# Editing an antibody Fv against a bacterial acyl-CoA-binding protein

The target is an acyl-CoA-binding protein from Thiomicrorhabdus, or possibly one domain of it.

Target sequence: MSTPEPQNLSEALELYNDLYALTSQTQGFPYAEECLLSALYRQATIGDCIGSRPSRKEYFERHKFDVWHELKGMPQEDAEVLFIQELMRVNQELTQTIETTAA

Starting Fv: VH: EVQLVESGGGLVKPGGSLRLSCAASGYTDTYLRAHWVRQAPGKGLEWIGYIKTLTDATHYNEKFKTRFTISVDKAKNSAYLQMNSLRAEDTAVYYCTRPDSNIGYIYYWGQGTLVTVSS VL: DIQMTQSPSSLSASVGDRVTITCRASEDVDYELAWYQQKPGKVPKLLIYDADILVTGVPSRFSGTGSGTDYTLTISSLQPEDVATYFCQQSYSDSYTFGQGTKLEIK

Predicted starting complex, target first:
Amino acid sequence: MSTPEPQNLSEALELYNDLYALTSQTQGFPYAEECLLSALYRQATIGDCIGSRPSRKEYFERHKFDVWHELKGMPQEDAEVLFIQELMRVNQELTQTIETTAA
Amino acid sequence: EVQLVESGGGLVKPGGSLRLSCAASGYTDTYLRAHWVRQAPGKGLEWIGYIKTLTDATHYNEKFKTRFTISVDKAKNSAYLQMNSLRAEDTAVYYCTRPDSNIGYIYYWGQGTLVTVSS
Amino acid sequence: DIQMTQSPSSLSASVGDRVTITCRASEDVDYELAWYQQKPGKVPKLLIYDADILVTGVPSRFSGTGSGTDYTLTISSLQPEDVATYFCQQSYSDSYTFGQGTKLEIK
Repeated sequence: MSTPEPQNLSEALELYNDLYALTSQTQGFPYAEECLLSALYRQATIGDCIGSRPSRKEYFERHKFDVWHELKGMPQEDAEVLFIQELMRVNQELTQTIETTAA
Repeated sequence: EVQLVESGGGLVKPGGSLRLSCAASGYTDTYLRAHWVRQAPGKGLEWIGYIKTLTDATHYNEKFKTRFTISVDKAKNSAYLQMNSLRAEDTAVYYCTRPDSNIGYIYYWGQGTLVTVSS
Repeated sequence: DIQMTQSPSSLSASVGDRVTITCRASEDVDYELAWYQQKPGKVPKLLIYDADILVTGVPSRFSGTGSGTDYTLTISSLQPEDVATYFCQQSYSDSYTFGQGTKLEIK
């Protein structure tokens, strides 16, 4: 069963929240994918990375910030497209895992 | 599994050019930088540069900046190293490398491809 | 560029010995330091990242410590399979730098 591709950031965020809820029943949202999606969302809504880099003790927040900093120079409209594309890839991967284990 | 495979190495005369390729397979869409590193026979590791795969932004070791160019083809999940004006001291094994997305440090290494620059 | 200087350049030790290798950066690298192991004829392998975090699957006899400009890799009890060249590497700047390497041999 394929999920229709979101047409905008608002629809994409709804799908993200659904996936987040789904993964809460297993091992949680995949770490690296969450960091990239967070960065793309911030790049799409805010633009280039701003603010102070989180401290070393704030591991997850620091990694999310670092990935956002990596996207410096990416136009906001491109970040939206990539957010949707990455989200659809993650959605497909998670749903294919369920189908594979049913066999 | 993530695999990196370099190709394009070989024998070339001084002043010549070579283009190295690195094909990546496995889950690589989350890799943010593709790096090239070289190692002359019996010597240490020398970082050449990286390209940010999502923006095409590059950064080079100043030693190579005028002669070497890094590029990516996201559709082919491949990175390239164009080497021009080759010299004898460029003789080395060339590795493509990528960080692990969870770790954030260079983690994946190809097998390397040997470039020999000799008359 | 940040210069990375390793000590010693080479080292010979016996099985069971505690081995330490140091890496000094020319400026503060704020824990953004990795250690790599390269066994003869093999590609390099990441052992430790963020100065002190052990990569999953690396034997617990390996450890890292340090801060600022001074970092240390320790092997608590040397094993025969630890024969390798060890490299530190900083990623604090966008211009990455490896140390020159430390060749470790068994007596």

The site on the target combines helical residues, including Y31, A32, L36, R62, H63, V67 and E70, with loop residues such as R53, R56 and M74. Binder residues are marked VH or VL, and numbering is sequential along each chain. All structures and outcomes here are computed predictions, untested by experiment.

Each mutant is made from the parent, the best design so far, and its edits are kept only if it is favored.

## VH R33→Y and VL Y49→M

Problem: VH R33 in CDR-H1 forms a salt bridge with target E70, while framework VL Y49 has no steady contact. What do tyrosine and methionine do here?

Solution: The calculation strongly disfavors the pair and cannot place the binder reliably. Losing the charge pair is a plausible cause, but neither edit is tested alone.

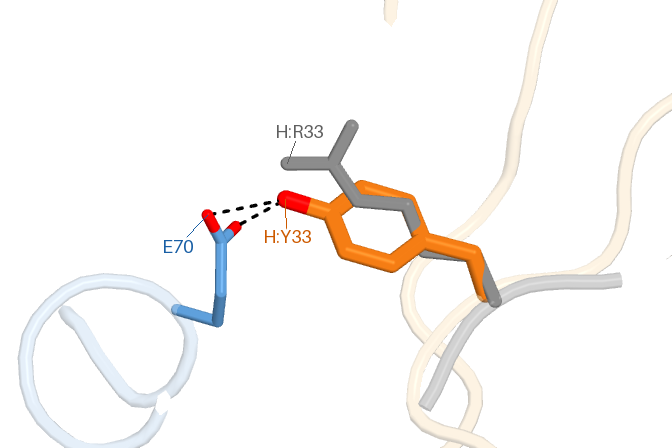
VH R33→Y near target E70, with the old side chain gray, the new one orange and the target blue. The close-ups each come from a single predicted structure, whose polar contacts are dashed; the text follows the consensus of the predictions, so the two can differ.

## VH N102→I

Problem: VH N102 in CDR-H3 rests against target Y31 and hydrogen-bonds to the backbone of target A32. How does isoleucine compare?

Solution: The edit is predicted to be neutral. Isoleucine keeps the contact with target Y31, and its nonpolar surface may offset the lost hydrogen bond.

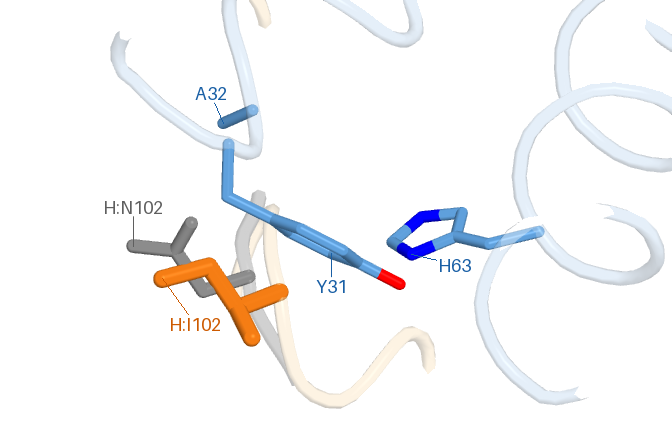
VH N102→I with target Y31, A32 and H63.

## VL E32→D

Problem: VL E32 in CDR-L1 pairs with target R53. What happens when this acid is shortened by one carbon?

Solution: Predicted affinity is higher, and this mutant becomes the parent. VL D32 bridges both target R53 and R62, while VL D30 gains a salt bridge to the first and a backbone hydrogen bond with the second. The shorter acid probably fits this arginine pair better.

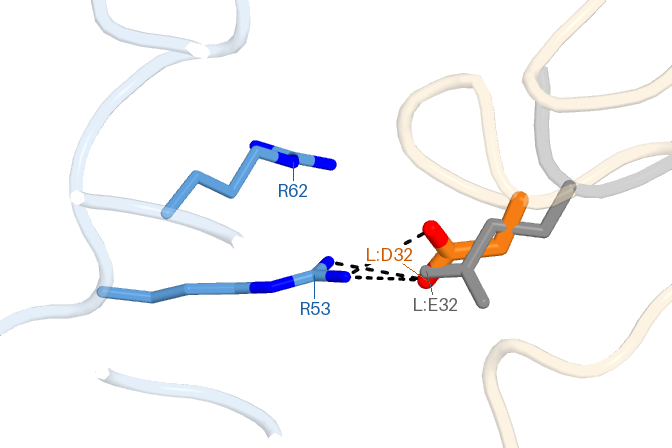
VL E32→D with target R53 and R62.

## VH N102→V and VL D30→S

Problem: VH N102 bonds to the backbone of target A32, and VL D30 in CDR-L1 pairs with target R53 and R62. How do valine and serine fare?

Solution: The modelled interface deteriorates. Valine meets target Y31, but serine only grazes the arginines. The missing charge is the likelier cause, since the similar VH N102→I is neutral.

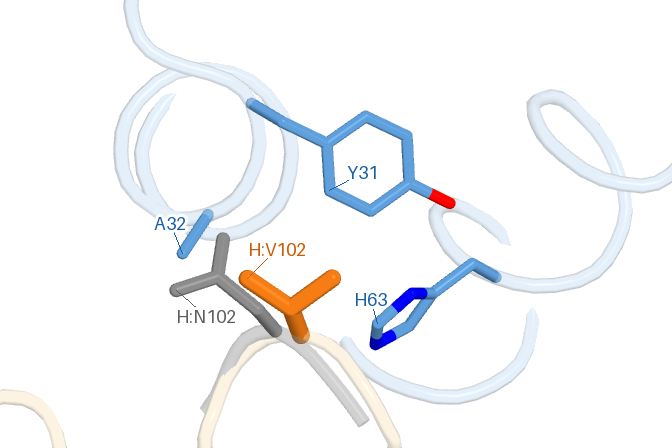
VH N102→V with target Y31, A32 and H63.

## VH N102→W and VL Y31→S

Problem: VH N102, bonded to target A32, grows to tryptophan, while VL Y31 in CDR-L1, lying against target R56, shrinks to serine. What follows?

Solution: Predicted affinity is much lower. Tryptophan touches target Y31, with backbone hydrogen bonds to target Y59 and H63, and serine still meets target R56. However, VL D30 loses its recently gained bonds, perhaps because the arginine region is disturbed. Either edit could be responsible.

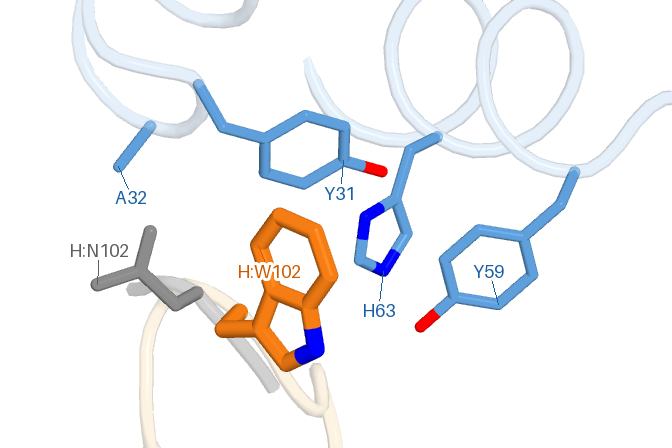
VH N102→W with target Y31, A32, Y59 and H63.

## VH Y31→D and VL D32→G

Problem: VH Y31 in CDR-H1 contacts target L36, and VL D32 bridges target R53 and R62. What comes of aspartate and glycine, respectively?

Solution: The predicted effect is strongly negative, and no dependable binding mode emerges. Placing charge beside a leucine and removing it from the arginines could both be costly.

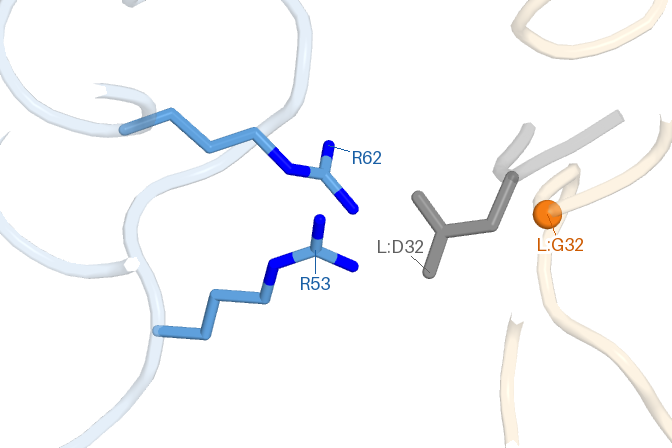
VL D32→G with target R53 and R62.

## VH Y31→R

Problem: What if arginine replaces the VH Y31 ring that sits against target L36?

Solution: Predicted affinity is about the same. Arginine only brushes target A32, which suggests that the ring's contact contributes little in this parent.

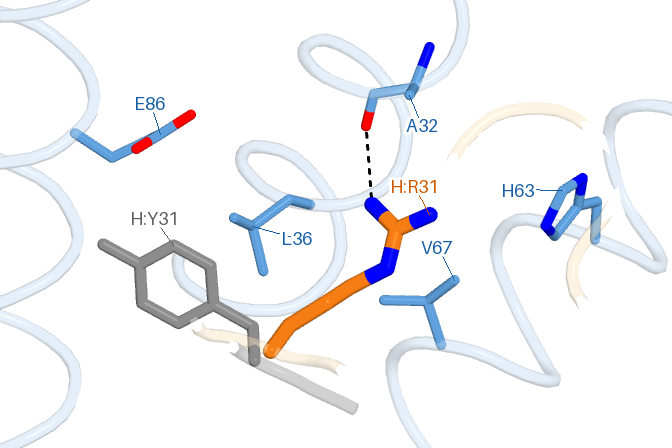
VH Y31→R with target A32, L36, H63, V67 and E86.

## VH S101→L and VL D32→E

Problem: VH S101 in CDR-H3 lightly touches target A32 and H63, while VL D32 engages target R53 and R62. How do leucine and the original glutamate perform together?

Solution: They are predicted to be strongly deleterious. Leucine settles against target A32, with a backbone hydrogen bond to target H63, but glutamate pairs only with target R53. VL D30 and VH K52 also lose bonds. Undoing the earlier gain probably explains part of the drop, and leucine may add to it.

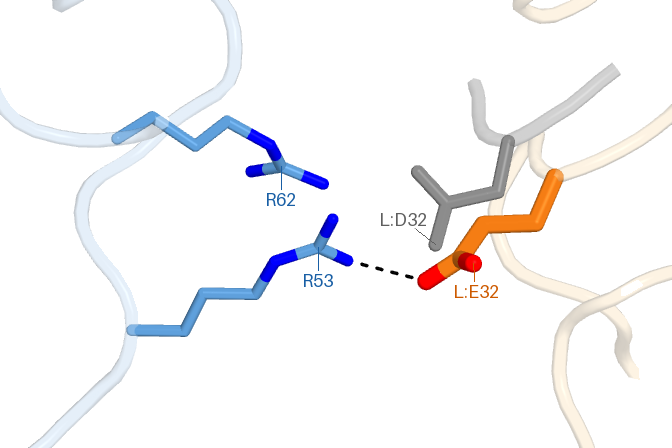
VL D32→E with target R53 and R62.

## VH L54→F and VL D32→R

Problem: VH L54 in CDR-H2 contacts target M74, and VL D32 pairs with target R53 and R62. What do phenylalanine and arginine bring?

Solution: The modelled interface deteriorates sharply, and the binder shifts. Phenylalanine reaches target M74, D78 and L82. The new arginine pairs with target D66 but lies close to target R53, so repulsion likely contributes.

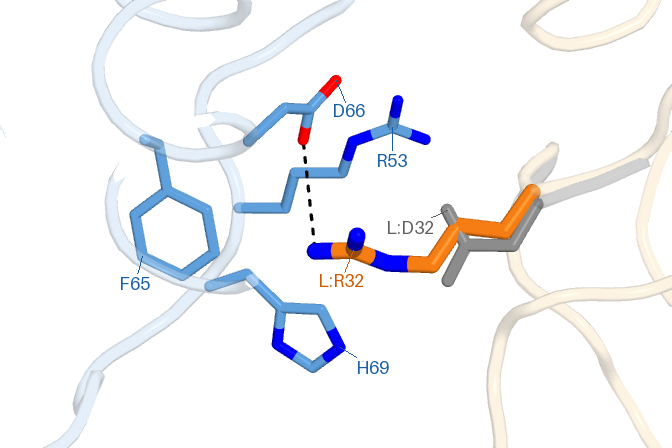
VL D32→R with target R53, F65, D66 and H69, the old binder superimposed on the new pose.

## VH L54→M and VH S101→A

Problem: VH L54 rests on target M74, and VH S101 skims target A32 and H63. What changes with methionine and alanine?

Solution: The predicted effect is neutral. Methionine adds a contact with target L82, while alanine keeps serine's light touch. The serine hydroxyl appears dispensable.

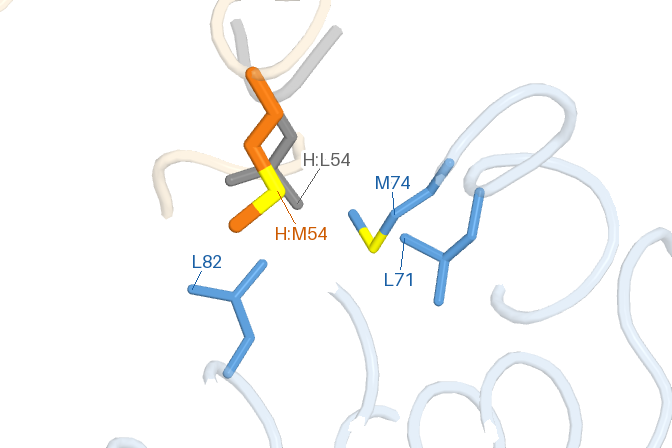
VH L54→M with target L71, M74 and L82.

## VL D32→G

Problem: VL D32, the partner of target R53 and R62, becomes glycine with no accompanying edit. What results?

Solution: This mutant is strongly disfavored by the calculation, which finds no reliable placement. The acid apparently anchors the binder, and its removal would suffice to explain the earlier result with VH Y31→D.

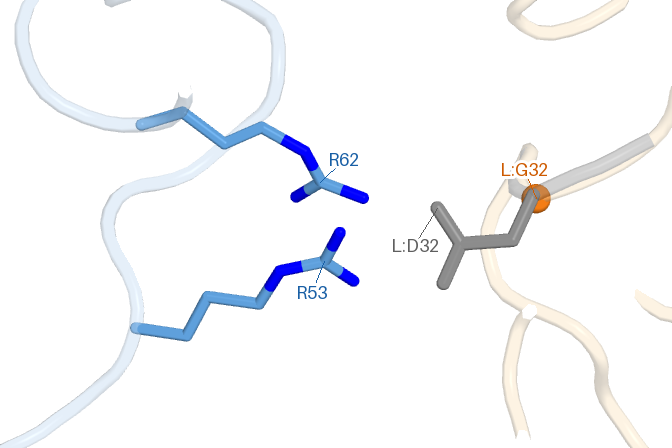
VL D32→G with target R53 and R62, the mutant superimposed on the parent's pose.

## VL Y31→N

Problem: VL Y31 lies against target R56. How does asparagine do in its place?

Solution: Predicted affinity is lower. Asparagine still touches target R56, so the contacts alone do not explain this. An aromatic ring may offer arginine a better surface than a small amide does.

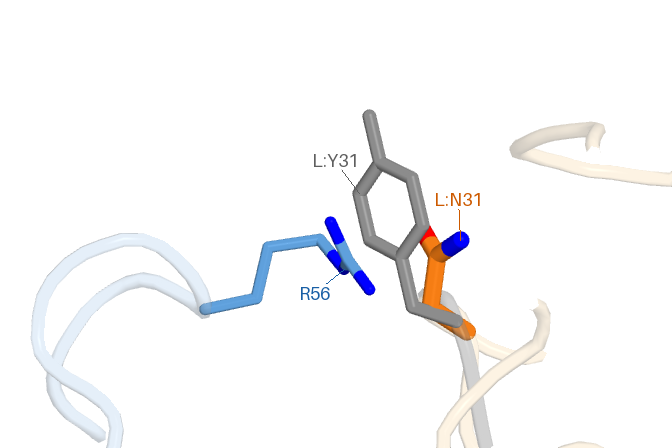
VL Y31→N with target R56.

## VH R33→Y and VH S101→A

Problem: Tyrosine replaces VH R33, paired with target E70, and alanine replaces VH S101, near target A32 and H63. What is the effect?

Solution: Predicted affinity is far lower, and the binding geometry is uncertain. Since the alanine is tolerated in another mutant and both mutants with VH R33→Y fare badly, suspicion falls on the lost salt bridge.

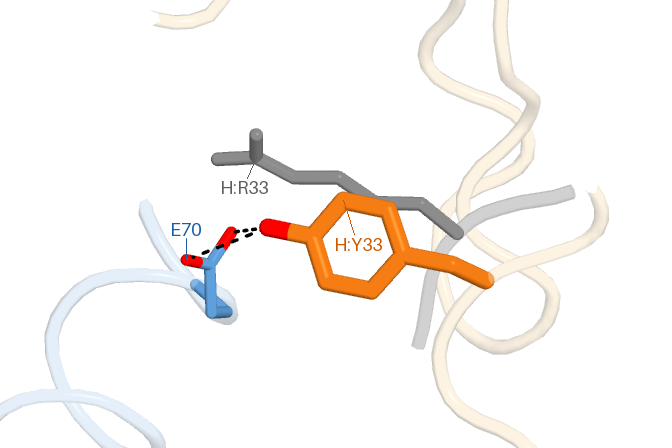
VH R33→Y with target E70.

## VH G104→L and VL Y31→G

Problem: VH G104 in CDR-H3 has no consistent contact, whereas VL Y31 meets target R56. What if the first becomes leucine and the second glycine?

Solution: The modelled interface improves, making this the parent. Leucine lies against target H63 and V67, VH Y31 gains target V67 and L71, and VH S101 makes a backbone hydrogen bond to target H63. VL G31 hardly reaches target R56, and VL D50 loses its bond to that arginine. Added hydrophobic packing plausibly outweighs these losses, though neither edit is isolated.

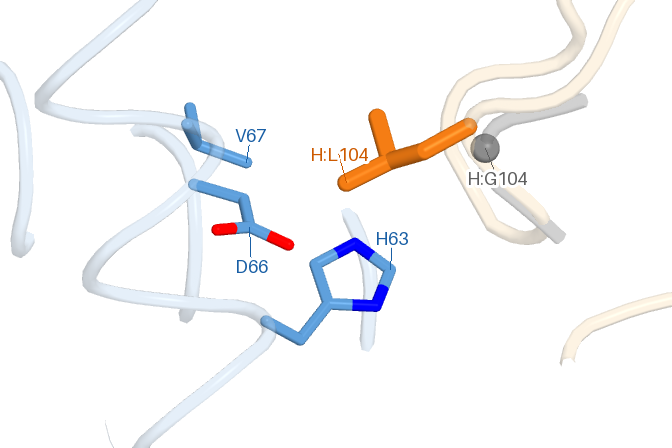
VH G104→L with target H63, D66 and V67.

## VH L54→M

Problem: In this parent, VH L54 only grazes target M74. What does methionine do?

Solution: The calculation has no clear preference. Methionine contacts both target M74 and L82, so extra packing on this patch seems to be worth little.

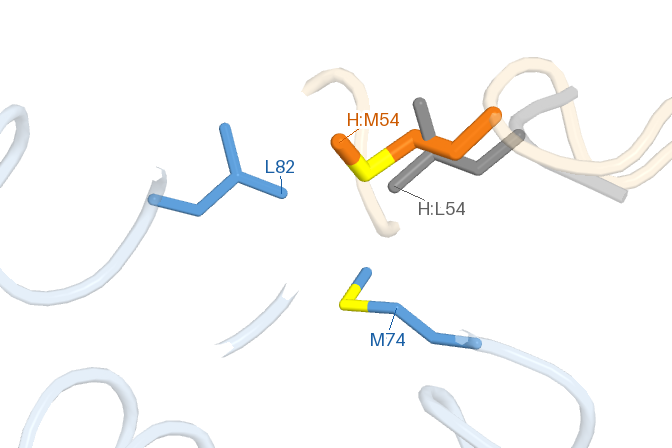
VH L54→M with target M74 and L82.

## VL D52→Q

Problem: VL D52 in CDR-L2 forms a salt bridge with target R56. How does uncharged glutamine compare?

Solution: Predicted affinity hardly changes, although glutamine makes only faint contact with target R56. The bridge may barely repay the cost of stripping water from its charges.

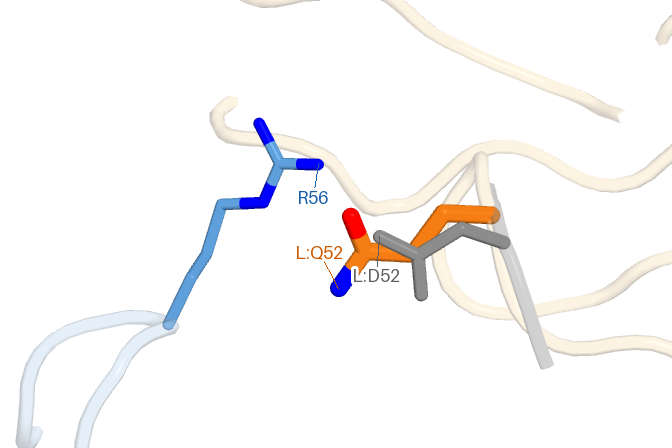
VL D52→Q with target R56.

## VH R33→K

Problem: VH R33 lies along target E70 and pairs with its charge. What happens with lysine?

Solution: The edit is predicted to be neutral. Lysine retains the salt bridge, suggesting that positive charge matters more here than arginine's shape.

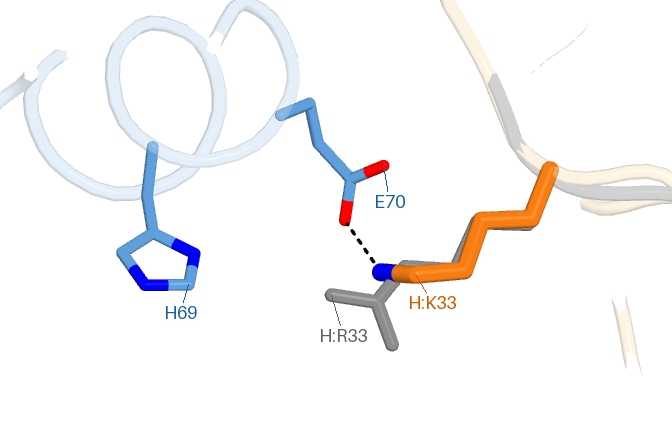
VH R33→K with target H69 and E70.

## VL D32→Q

Problem: VL D32 bridges target R53 and R62. How does glutamine fare there?

Solution: The predicted effect is strongly negative. Glutamine touches and hydrogen-bonds to target R53, but the salt bridges are gone. A neutral amide apparently cannot substitute for the charge.

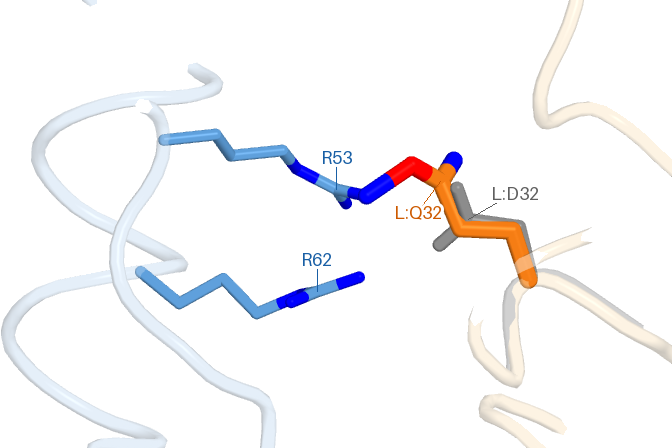
VL D32→Q with target R53 and R62.

## The final design and what the target wants

The best design carries VL E32→D, VH G104→L and VL Y31→G. The calculation favors it over the start, with moderate confidence in its interface.

Final Fv: VH: EVQLVESGGGLVKPGGSLRLSCAASGYTDTYLRAHWVRQAPGKGLEWIGYIKTLTDATHYNEKFKTRFTISVDKAKNSAYLQMNSLRAEDTAVYYCTRPDSNILYIYYWGQGTLVTVSS VL: DIQMTQSPSSLSASVGDRVTITCRASEDVDGDLAWYQQKPGKVPKLLIYDADILVTGVPSRFSGTGSGTDYTLTISSLQPEDVATYFCQQSYSDSYTFGQGTKLEIK

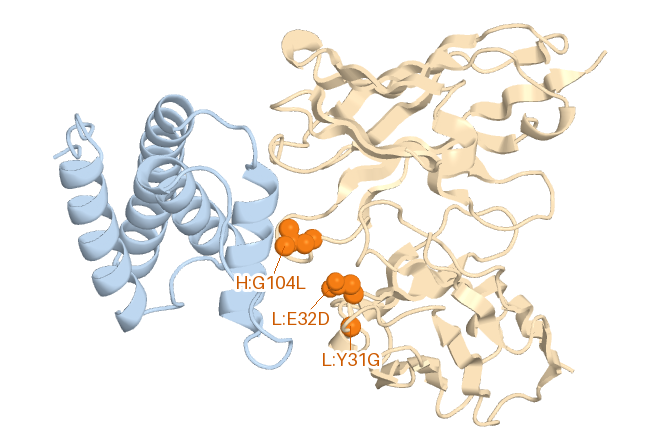
The final complex, with the target pale blue, the binder pale orange and side chains that differ from the start as orange spheres.

The predictions most clearly favor negative charge facing target R53 and R62: aspartate over glutamate at VL 32, and probably an acid at VL 30. They also appear to favor a positive residue, arginine or lysine, at VH 33 opposite target E70. Leucine at VH 104, covering target H63 and V67, is favored at least alongside glycine at VL 31.

Some substitutions at VH 31, VH 54, VH 102 and VL 52 are neutral, so a modelled contact need not be an important one. The predictions argue against a neutral or positive residue at VL 32, asparagine in place of VL Y31, and probably tyrosine at VH 33.